# Nanobody replacements against L-dopachrome isomerase

The nanobody covers a patch of helices and loops on L-dopachrome isomerase from Hexapoda, spanning an early stretch of the chain and the C-terminus. Both the structures and the direction of each binding change are computed predictions, unconfirmed by measurement.

Target: MPHFRIETNLPRTKVPQDFVSKAIPVLAKALGKPEQYCVVSVVPDLLMSFGGSTEPCAIANLMSIGSLGVEQNKKHAKVLFELVEKELGVPSDRMYITFQDEPTGNVGFKGTTFHAIFG

Starting nanobody: QVQLQESGGGLVQPGGSLRLSCAASGRTSRGDGMGWFRQAPGKGREFVASIFLLDDITDYTDSVKGRFTISRDNAKNTMYLQMNNLKPEDTATYYCARSGGFTLNDDEEFYQHWGQGTQVTVSS

Folding the sequences together gives this model.
């Protein structure tokens, strides 16, 4: 159910081919979700400025069914900012992460919603 | 809302086997995760095994891999821990736990509901 989406002005050639697969276990561990239900995506090559600078920067979103909240998001932010800086080279002061908590009725899967699947 | 009751603990010789059961009652979901944790005297509670009830995704702590098997019977609303080749270091109170929040994790903070515990003693 979780999706970590990163949009960045990094050129595609600067995004490691294995970034999305390396990020999956990190995301799953942080949120307590099975890896098989996690999605990571990166959209590179964007026109983007952060604070008037076009140096490397990003905007990201973490959508999840639960496992989000004020205290939990502080822990998630620490983990995800460290991952992105280590693997993509985007500094933590040049990126925002938004957190999007969704009810089971708002996430579709297998032609239905998780509200129906979970019963 | 959810109540968990463990059973199947007891005294066993090294190399022996036990099967623990955890019966759930009250409101449950197929999106729940369940797990086994254990606590030896004077130690913190540690993760043993977990299962995601929708599709049987499992995880185990390294010290029990190949010896313990977690399983479930959704029709009976019951989770099991088959413990084989038991060792003295497996002696502990075993707790079942259930997440109410679509969670599968080795961290106890993700589990909202806990049983009372069942004692497993492996005498040398």
């Amino acid at each position: 159910m979780p999706h970590f989406r990163i949009e960045t002005n990094l050129p595609r050639t600067k995004v490691p081919q294995d970034f999305v697969s390396k990020a999956i276990p990190v995301l799953a561990k942080a949120l307590g979700k099975p890896e098989q239900y996690c999605v990571v995506s990166v959209v590179p090559d964007l026109l983007m400025s952060f604070g008037g600078s076009t140096e490397p920067c990003a905007i990201a979103n973490l959508m999840s069914i639960g496992s989000l909240g004020v205290e939990q998001n502080k822990k998630h932010a620490k983990v995800l900012f460290e991952l992105v800086e280590k693997e993509l080279g985007v500094p933590s002061d040049r990126m925002y992460i938004t957190f999007q908590d969704e009810p089971t009725g708002n996430v579709g899967f297998k032609g239905t919603t998780f509200h129906a699947i979970f019963g | 809302q959810v109540q968990l009751q463990e059973s199947g603990g007891g005294l066993v010789q090294p190399g022996g086997s036990l099967r623990l059961s955890c019966a759930a009652s009250g409101r449950t979901s197929r999106g729940d995760g369940m797990g086994w944790f254990r606590q030896a005297p004077g130690k913190g509670r540690e993760f043993v095994a977990s299962i995601f009830l929708l599709d049987d995704i499992t995880d185990y702590t390294d010290s029990v891999k190949g010896r313990f098997t977690i399983s479930r019977d959704n029709a009976k609303n019951t989770m099991y821990l088959q413990m084989n080749n038991l060792k003295p270091e497996d002696t502990a109170t075993y707790y079942c736990a259930r997440s109410g929040g679509f969670t599968l994790n080795d961290d106890e903070e993700f589990y909202q509901h806990w049983g009372q515990g069942t004692q497993v003693t492996v005498s040398s």

Numbering is sequential along each chain, not an antibody scheme. Each design is made from the template, the best sequence so far.

## Phe52Tyr + Phe102Val

Applied to the starting template, Phe52Tyr + Phe102Val is predicted to strongly disfavor binding. In the template, Phe52 of CDR2 rests against target Pro34 and Tyr37, and Phe102 of CDR3 against target Ile65, Thr104 and Phe118. The variant cannot be placed reliably, so its contacts are unknown.

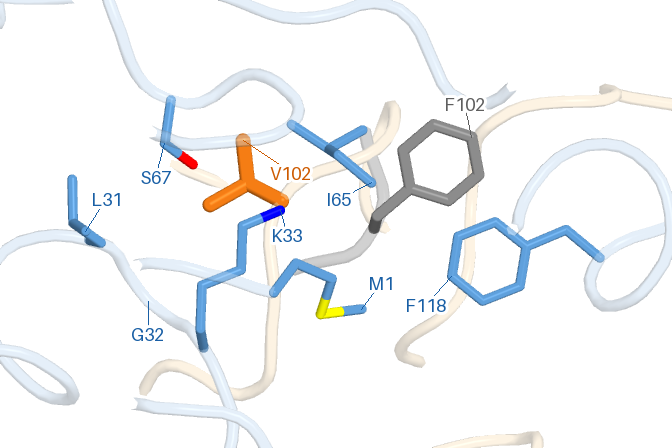
Phe102Val overlaid on the template's pose near target Lys33, Ile65 and Phe118, with the old side chain gray, the new one orange and target residues blue. Throughout, dashed lines are the polar contacts of just the one model drawn; the discussion ignores those that don't recur across predictions.

## Leu54Tyr + Leu104Phe

Benchmarked against the template, Leu54Tyr + Leu104Phe ranks higher for predicted binding. Tyr54 reaches target Phe118 as well as Ile117, while Phe104 keeps leucine's backbone hydrogen bond to target Gly32 and its contact with Pro34. Binder Phe52 gains target Phe118, and binder Gly101 loses a hydrogen bond to target Lys33. The larger rings may cover these nonpolar surfaces better. Both replacements enter the template.

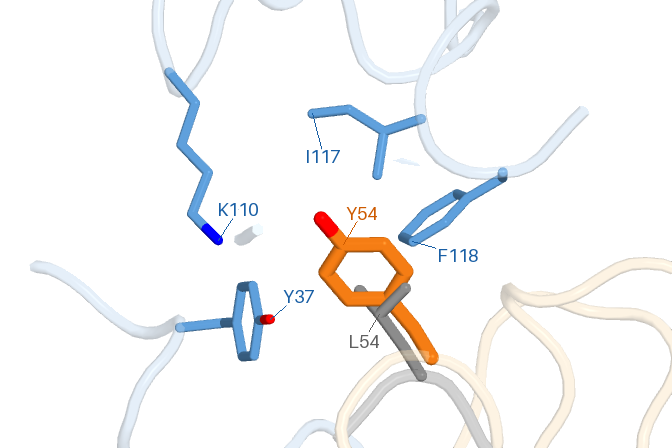
Leu54Tyr beside target Tyr37, Ile117 and Phe118.

## Phe52Asn + Asn105Arg

Computationally, the binder carrying Phe52Asn + Asn105Arg binds far less favorably than the template. Small, polar Asn52 gives up most of the ring's contact with target Pro34, Tyr37 and Phe118. Arg105 loses asparagine's hydrogen bond to the backbone of target Lys29, and binder Asp106 loses its salt bridge to that lysine. Either site could be responsible.

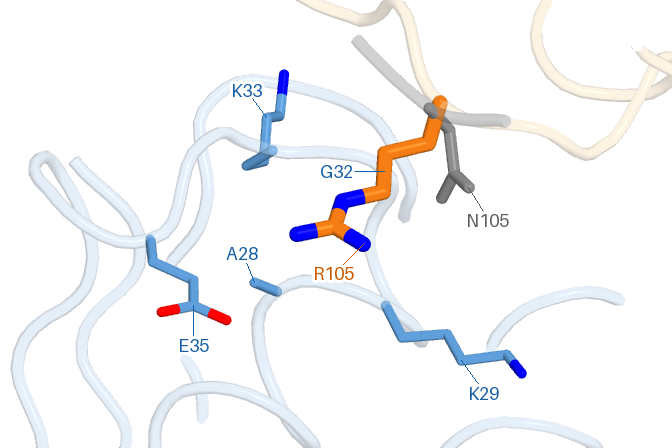
Asn105Arg beside target Lys29 and Gly32.

## Thr103Leu + Phe110Trp

Predicted affinity following Thr103Leu + Phe110Trp turns out lower. Either side chain at 103 only grazes the target. Trp110 retains target Leu31 but loses Gly32, suggesting that the bulkier ring fits this helix end less well.

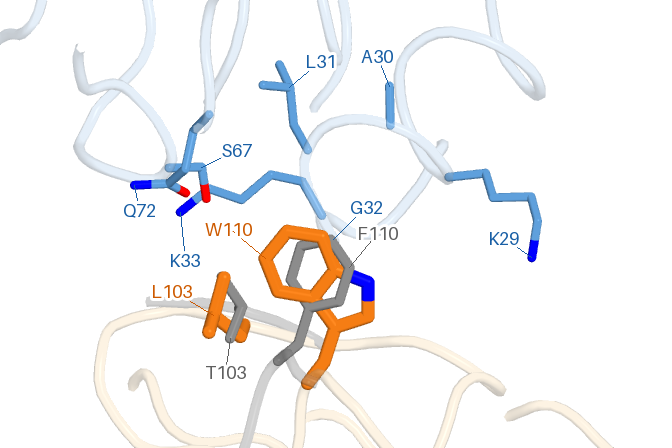
Thr103Leu and Phe110Trp near target Leu31, Gly32 and Lys33.

## Arg30Ser + Asp106Pro

Judged against the template, Arg30Ser + Asp106Pro confers diminished predicted binding. Ser30 in CDR1 loses arginine's packing and backbone hydrogen bond with target Phe118. Uncharged Pro106 cannot replace the salt bridge to target Lys29. Both losses may contribute.

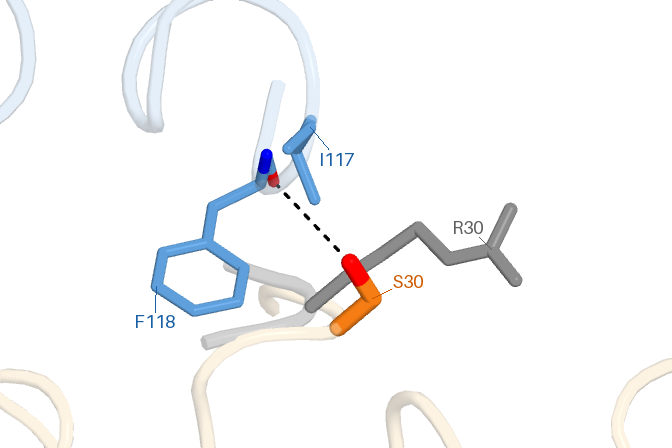
Arg30Ser beside target Ile117 and Phe118.

## Phe104Leu + Phe110Ile

Applied to the template, Phe104Leu + Phe110Ile is expected to disfavor binding. Leu104 keeps the backbone bond to target Gly32 but loses Pro34, and Ile110 no longer rests on target Leu31 and Gly32. Binder Arg30 also loses its bond to target Phe118. The smaller side chains may leave the surface less well covered.

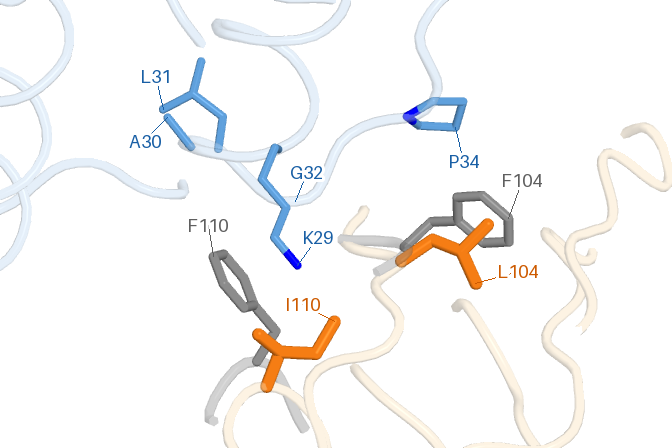
Phe104Leu and Phe110Ile near target Leu31, Gly32 and Pro34.

## Gly31Ala + Thr103Ser

The Gly31Ala + Thr103Ser design ranks below the template for predicted binding. Ala31 gains contact with target Phe118, while Ser103, like threonine, only skims the surface. Binder Ser29 and Arg30 lose their hydrogen bonds to the backbone of target Phe118, perhaps because replacing the flexible glycine reshapes CDR1.

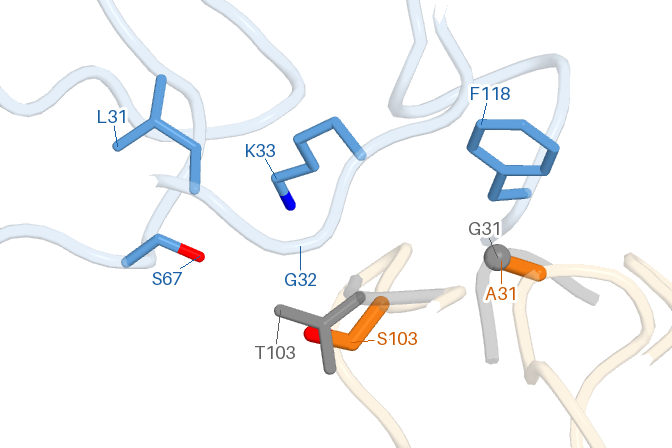
Gly31Ala and Thr103Ser with target Gly32, Lys33 and Phe118.

## Tyr54Leu + Asp55Arg

In the model, the binder carrying Tyr54Leu + Asp55Arg binds less favorably than the template. Leu54 still contacts target Ile117 and Phe118, but Arg55 loses aspartate's hydrogen bond and packing with target Tyr37. Binder Ile57 also loses that tyrosine, and binder Phe52 loses target Phe118. A short hydrogen-bond acceptor plausibly suits the tyrosine better than a long cation.

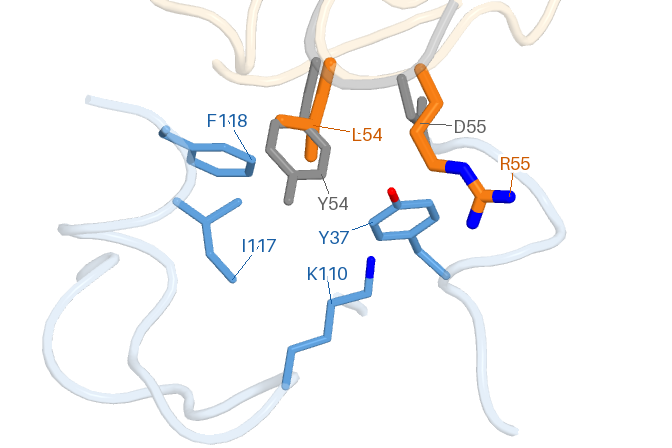
Tyr54Leu and Asp55Arg near target Tyr37, Ile117 and Phe118.

## Arg30Leu + Gly101Asp

Computed affinity following Arg30Leu + Gly101Asp turns out higher. Leu30 preserves arginine's packing and backbone bond with target Phe118, so a positive charge seems unnecessary there. Where glycine made little contact, Asp101 lies against target Gly66 and hydrogen-bonds to the backbone of Ser67. This may explain the gain, though neither replacement is tested alone. Both join the template.

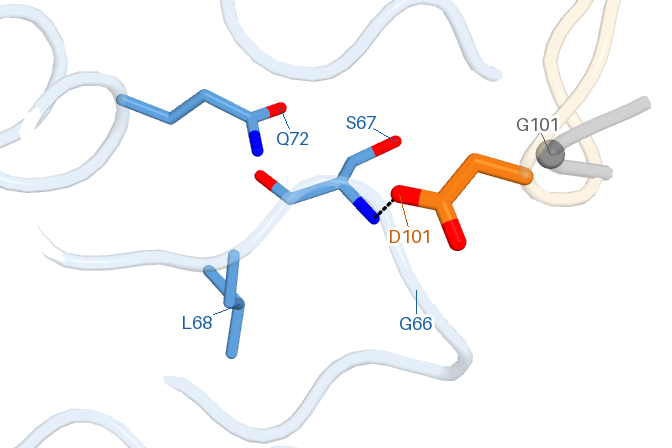
Gly101Asp beside target Gly66 and Ser67.

## Leu30Asp + Asp101Ser

Judged against the template, Leu30Asp + Asp101Ser confers greatly diminished modelled binding. Asp30 loses the packing and backbone bond with target Phe118, whose ring is probably a poor partner for a carboxylate. Ser101 trades target Gly66 and Ser67 for a backbone hydrogen bond to Lys33. Binder Ile57 also loses target Pro34.

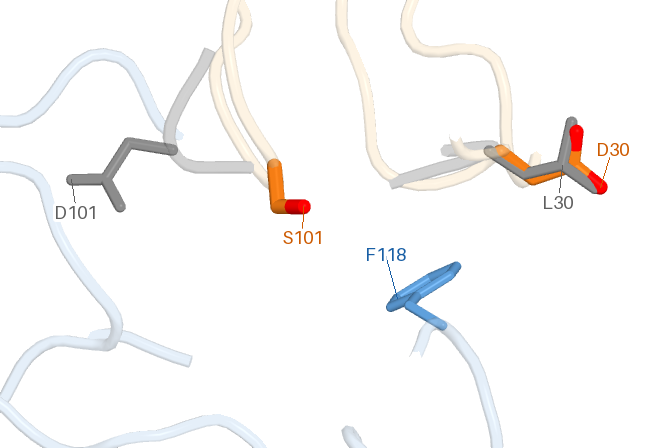
Leu30Asp and Asp101Ser with target Phe118, the template overlaid on the variant's pose.

## Ser29Thr + Phe102Val

Applied to the template, Ser29Thr + Phe102Val is predicted to disfavor binding. Thr29 loses serine's hydrogen bond to the backbone of target Phe118. Val102 keeps target Lys33, Ile65 and Phe118, exchanging Thr104 for Met1. Binder Phe52 also gains target Met1, while binder Asp101 loses target Gly66. Valine can evidently be accommodated, but the lost contacts may outweigh the new ones.

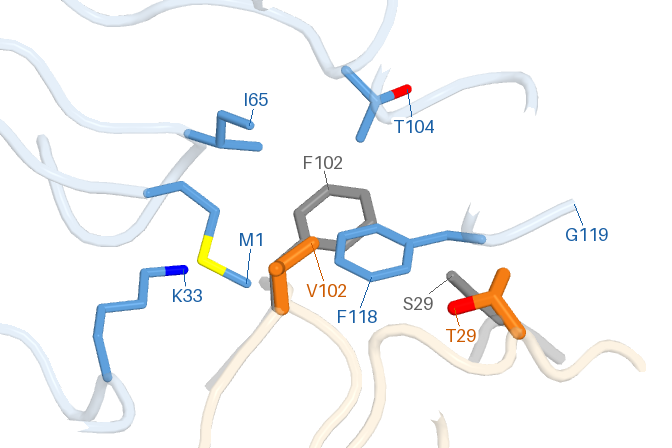
Ser29Thr and Phe102Val near target Met1, Ile65 and Phe118.

## Gly31Lys + Glu109Asp

Benchmarked against the template, Gly31Lys + Glu109Asp ranks lower for computed binding. The shorter Asp109 loses the salt bridge to target Lys75. Lys31 meets target Phe118, but binder Ser29 and Leu30 lose their hydrogen bonds to that residue, and binder Phe52 its packing there. New contacts from binder Phe102 to target Met1 and Lys33 apparently do not compensate. As with alanine, a side chain at 31 seems to disturb CDR1.

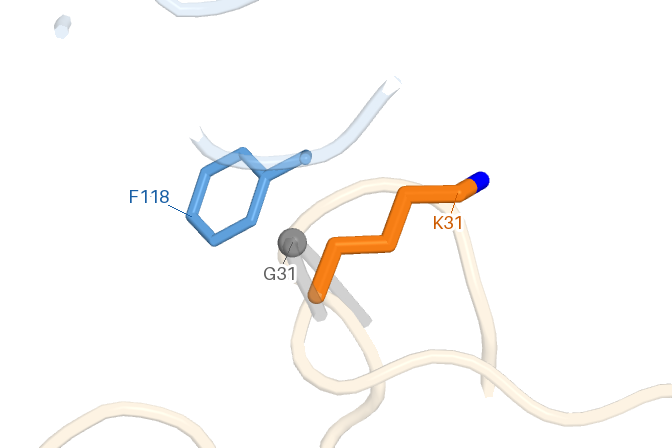
Gly31Lys beside target Phe118.

## Phe102Asp + Phe104Trp

Computationally, the binder carrying Phe102Asp + Phe104Trp binds more favorably than the template. Asp102 keeps its backbone bond to target Lys33 and contact with Phe118, but gives up Ile65 and Thr104. Trp104 retains target Gly32 and Pro34. Binder Phe52 gains target Met1, whereas binder Ser29 and Tyr54 lose target Phe118, and binder Asp101 loses target Gly66. These contacts do not explain the improvement. Both replacements are carried forward.

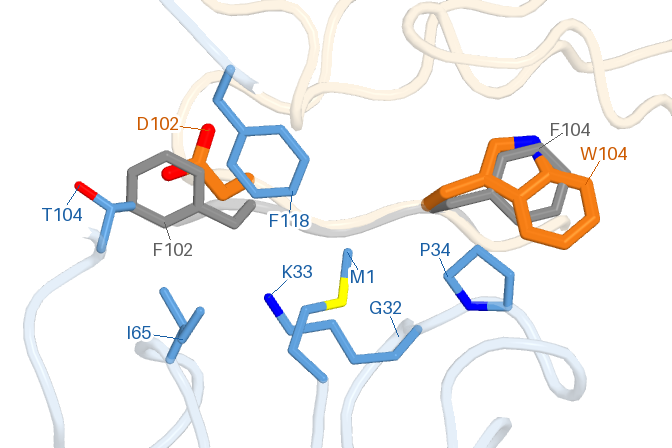
Phe102Asp and Phe104Trp near target Lys33, Pro34 and Phe118.

## Asp55Arg + Ile57Met

Predicted affinity following Asp55Arg + Ile57Met turns out much lower than the template's. Arg55 hydrogen-bonds to target Gln36 instead of Tyr37, and Met57 keeps target Pro34 and Gln36 but also loses Tyr37. Binder Phe52 loses target Met1, although binder Tyr54 and Glu109 engage target Phe118 and Lys75, respectively. Uncovering the target tyrosine is again a plausible cost.

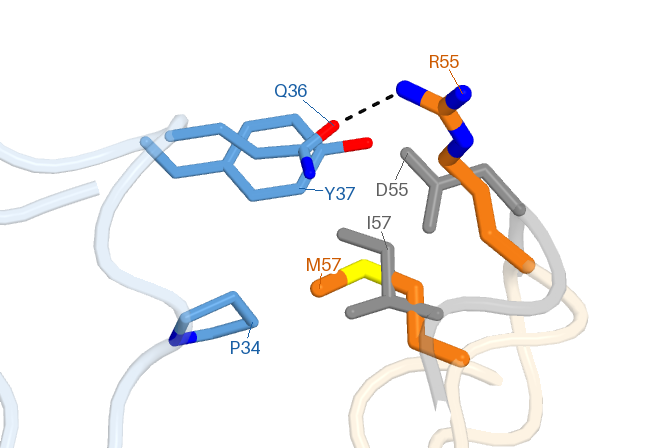
Asp55Arg and Ile57Met beside target Pro34, Gln36 and Tyr37.

## Gly100Val + Asp102Phe

Judged against the template, Gly100Val + Asp102Phe confers far weaker predicted binding. Phe102 regains target Ile65 and Thr104, and several contacts return elsewhere, though binder Phe52 loses target Met1. Neither residue at 100 holds a stable contact, so the interface leaves the drop unexplained. Branched valine might strain a loop shape that glycine permits.

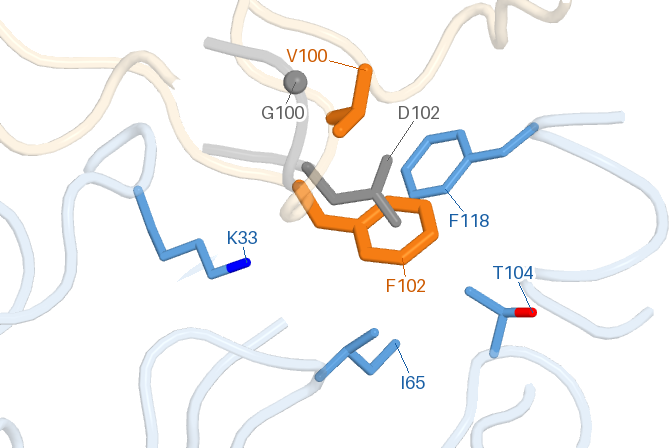
Gly100Val and Asp102Phe near target Ile65, Thr104 and Phe118.

## Arg30Leu + Leu54Tyr + Gly101Asp + Phe102Asp + Leu104Trp

The best design overall carries these five replacements and is predicted to bind far better than the starting nanobody, with a confidently modelled interface.

Final sequence: QVQLQESGGGLVQPGGSLRLSCAASGRTSLGDGMGWFRQAPGKGREFVASIFLYDDITDYTDSVKGRFTISRDNAKNTMYLQMNNLKPEDTATYYCARSGDDTWNDDEEFYQHWGQGTQVTVSS

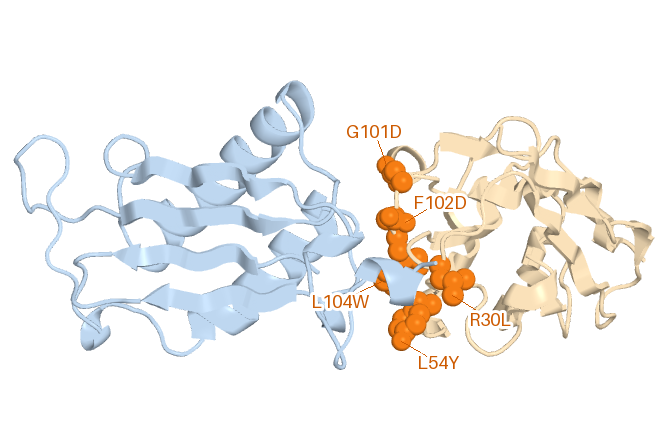
The final complex, with the target pale blue, the binder pale orange and side chains that differ from the start as orange spheres.

Because replacements come in pairs, individual preferences are inferences. Along target Leu31 to Tyr37, the predictions favor aromatic cover from binder Phe52, Trp104 and Phe110, with binder Asp55 and Ile57 holding the target tyrosine. The binder backbone at 102 and 104 bonds to target Lys33 and Gly32, and binder Asn105 to the backbone of target Lys29. Binder position 102 need not be aromatic.

At target Ile117 and Phe118, the predictions favor side chains with nonpolar surface, such as binder Leu30 and Tyr54. Near target Ser67, they favor aspartate at binder position 101. They disfavor designs that put small polar residues at binder position 30 or arginine at 55, replace the phenylalanines at 52 or 110, or give up the glycines at 31 or 100.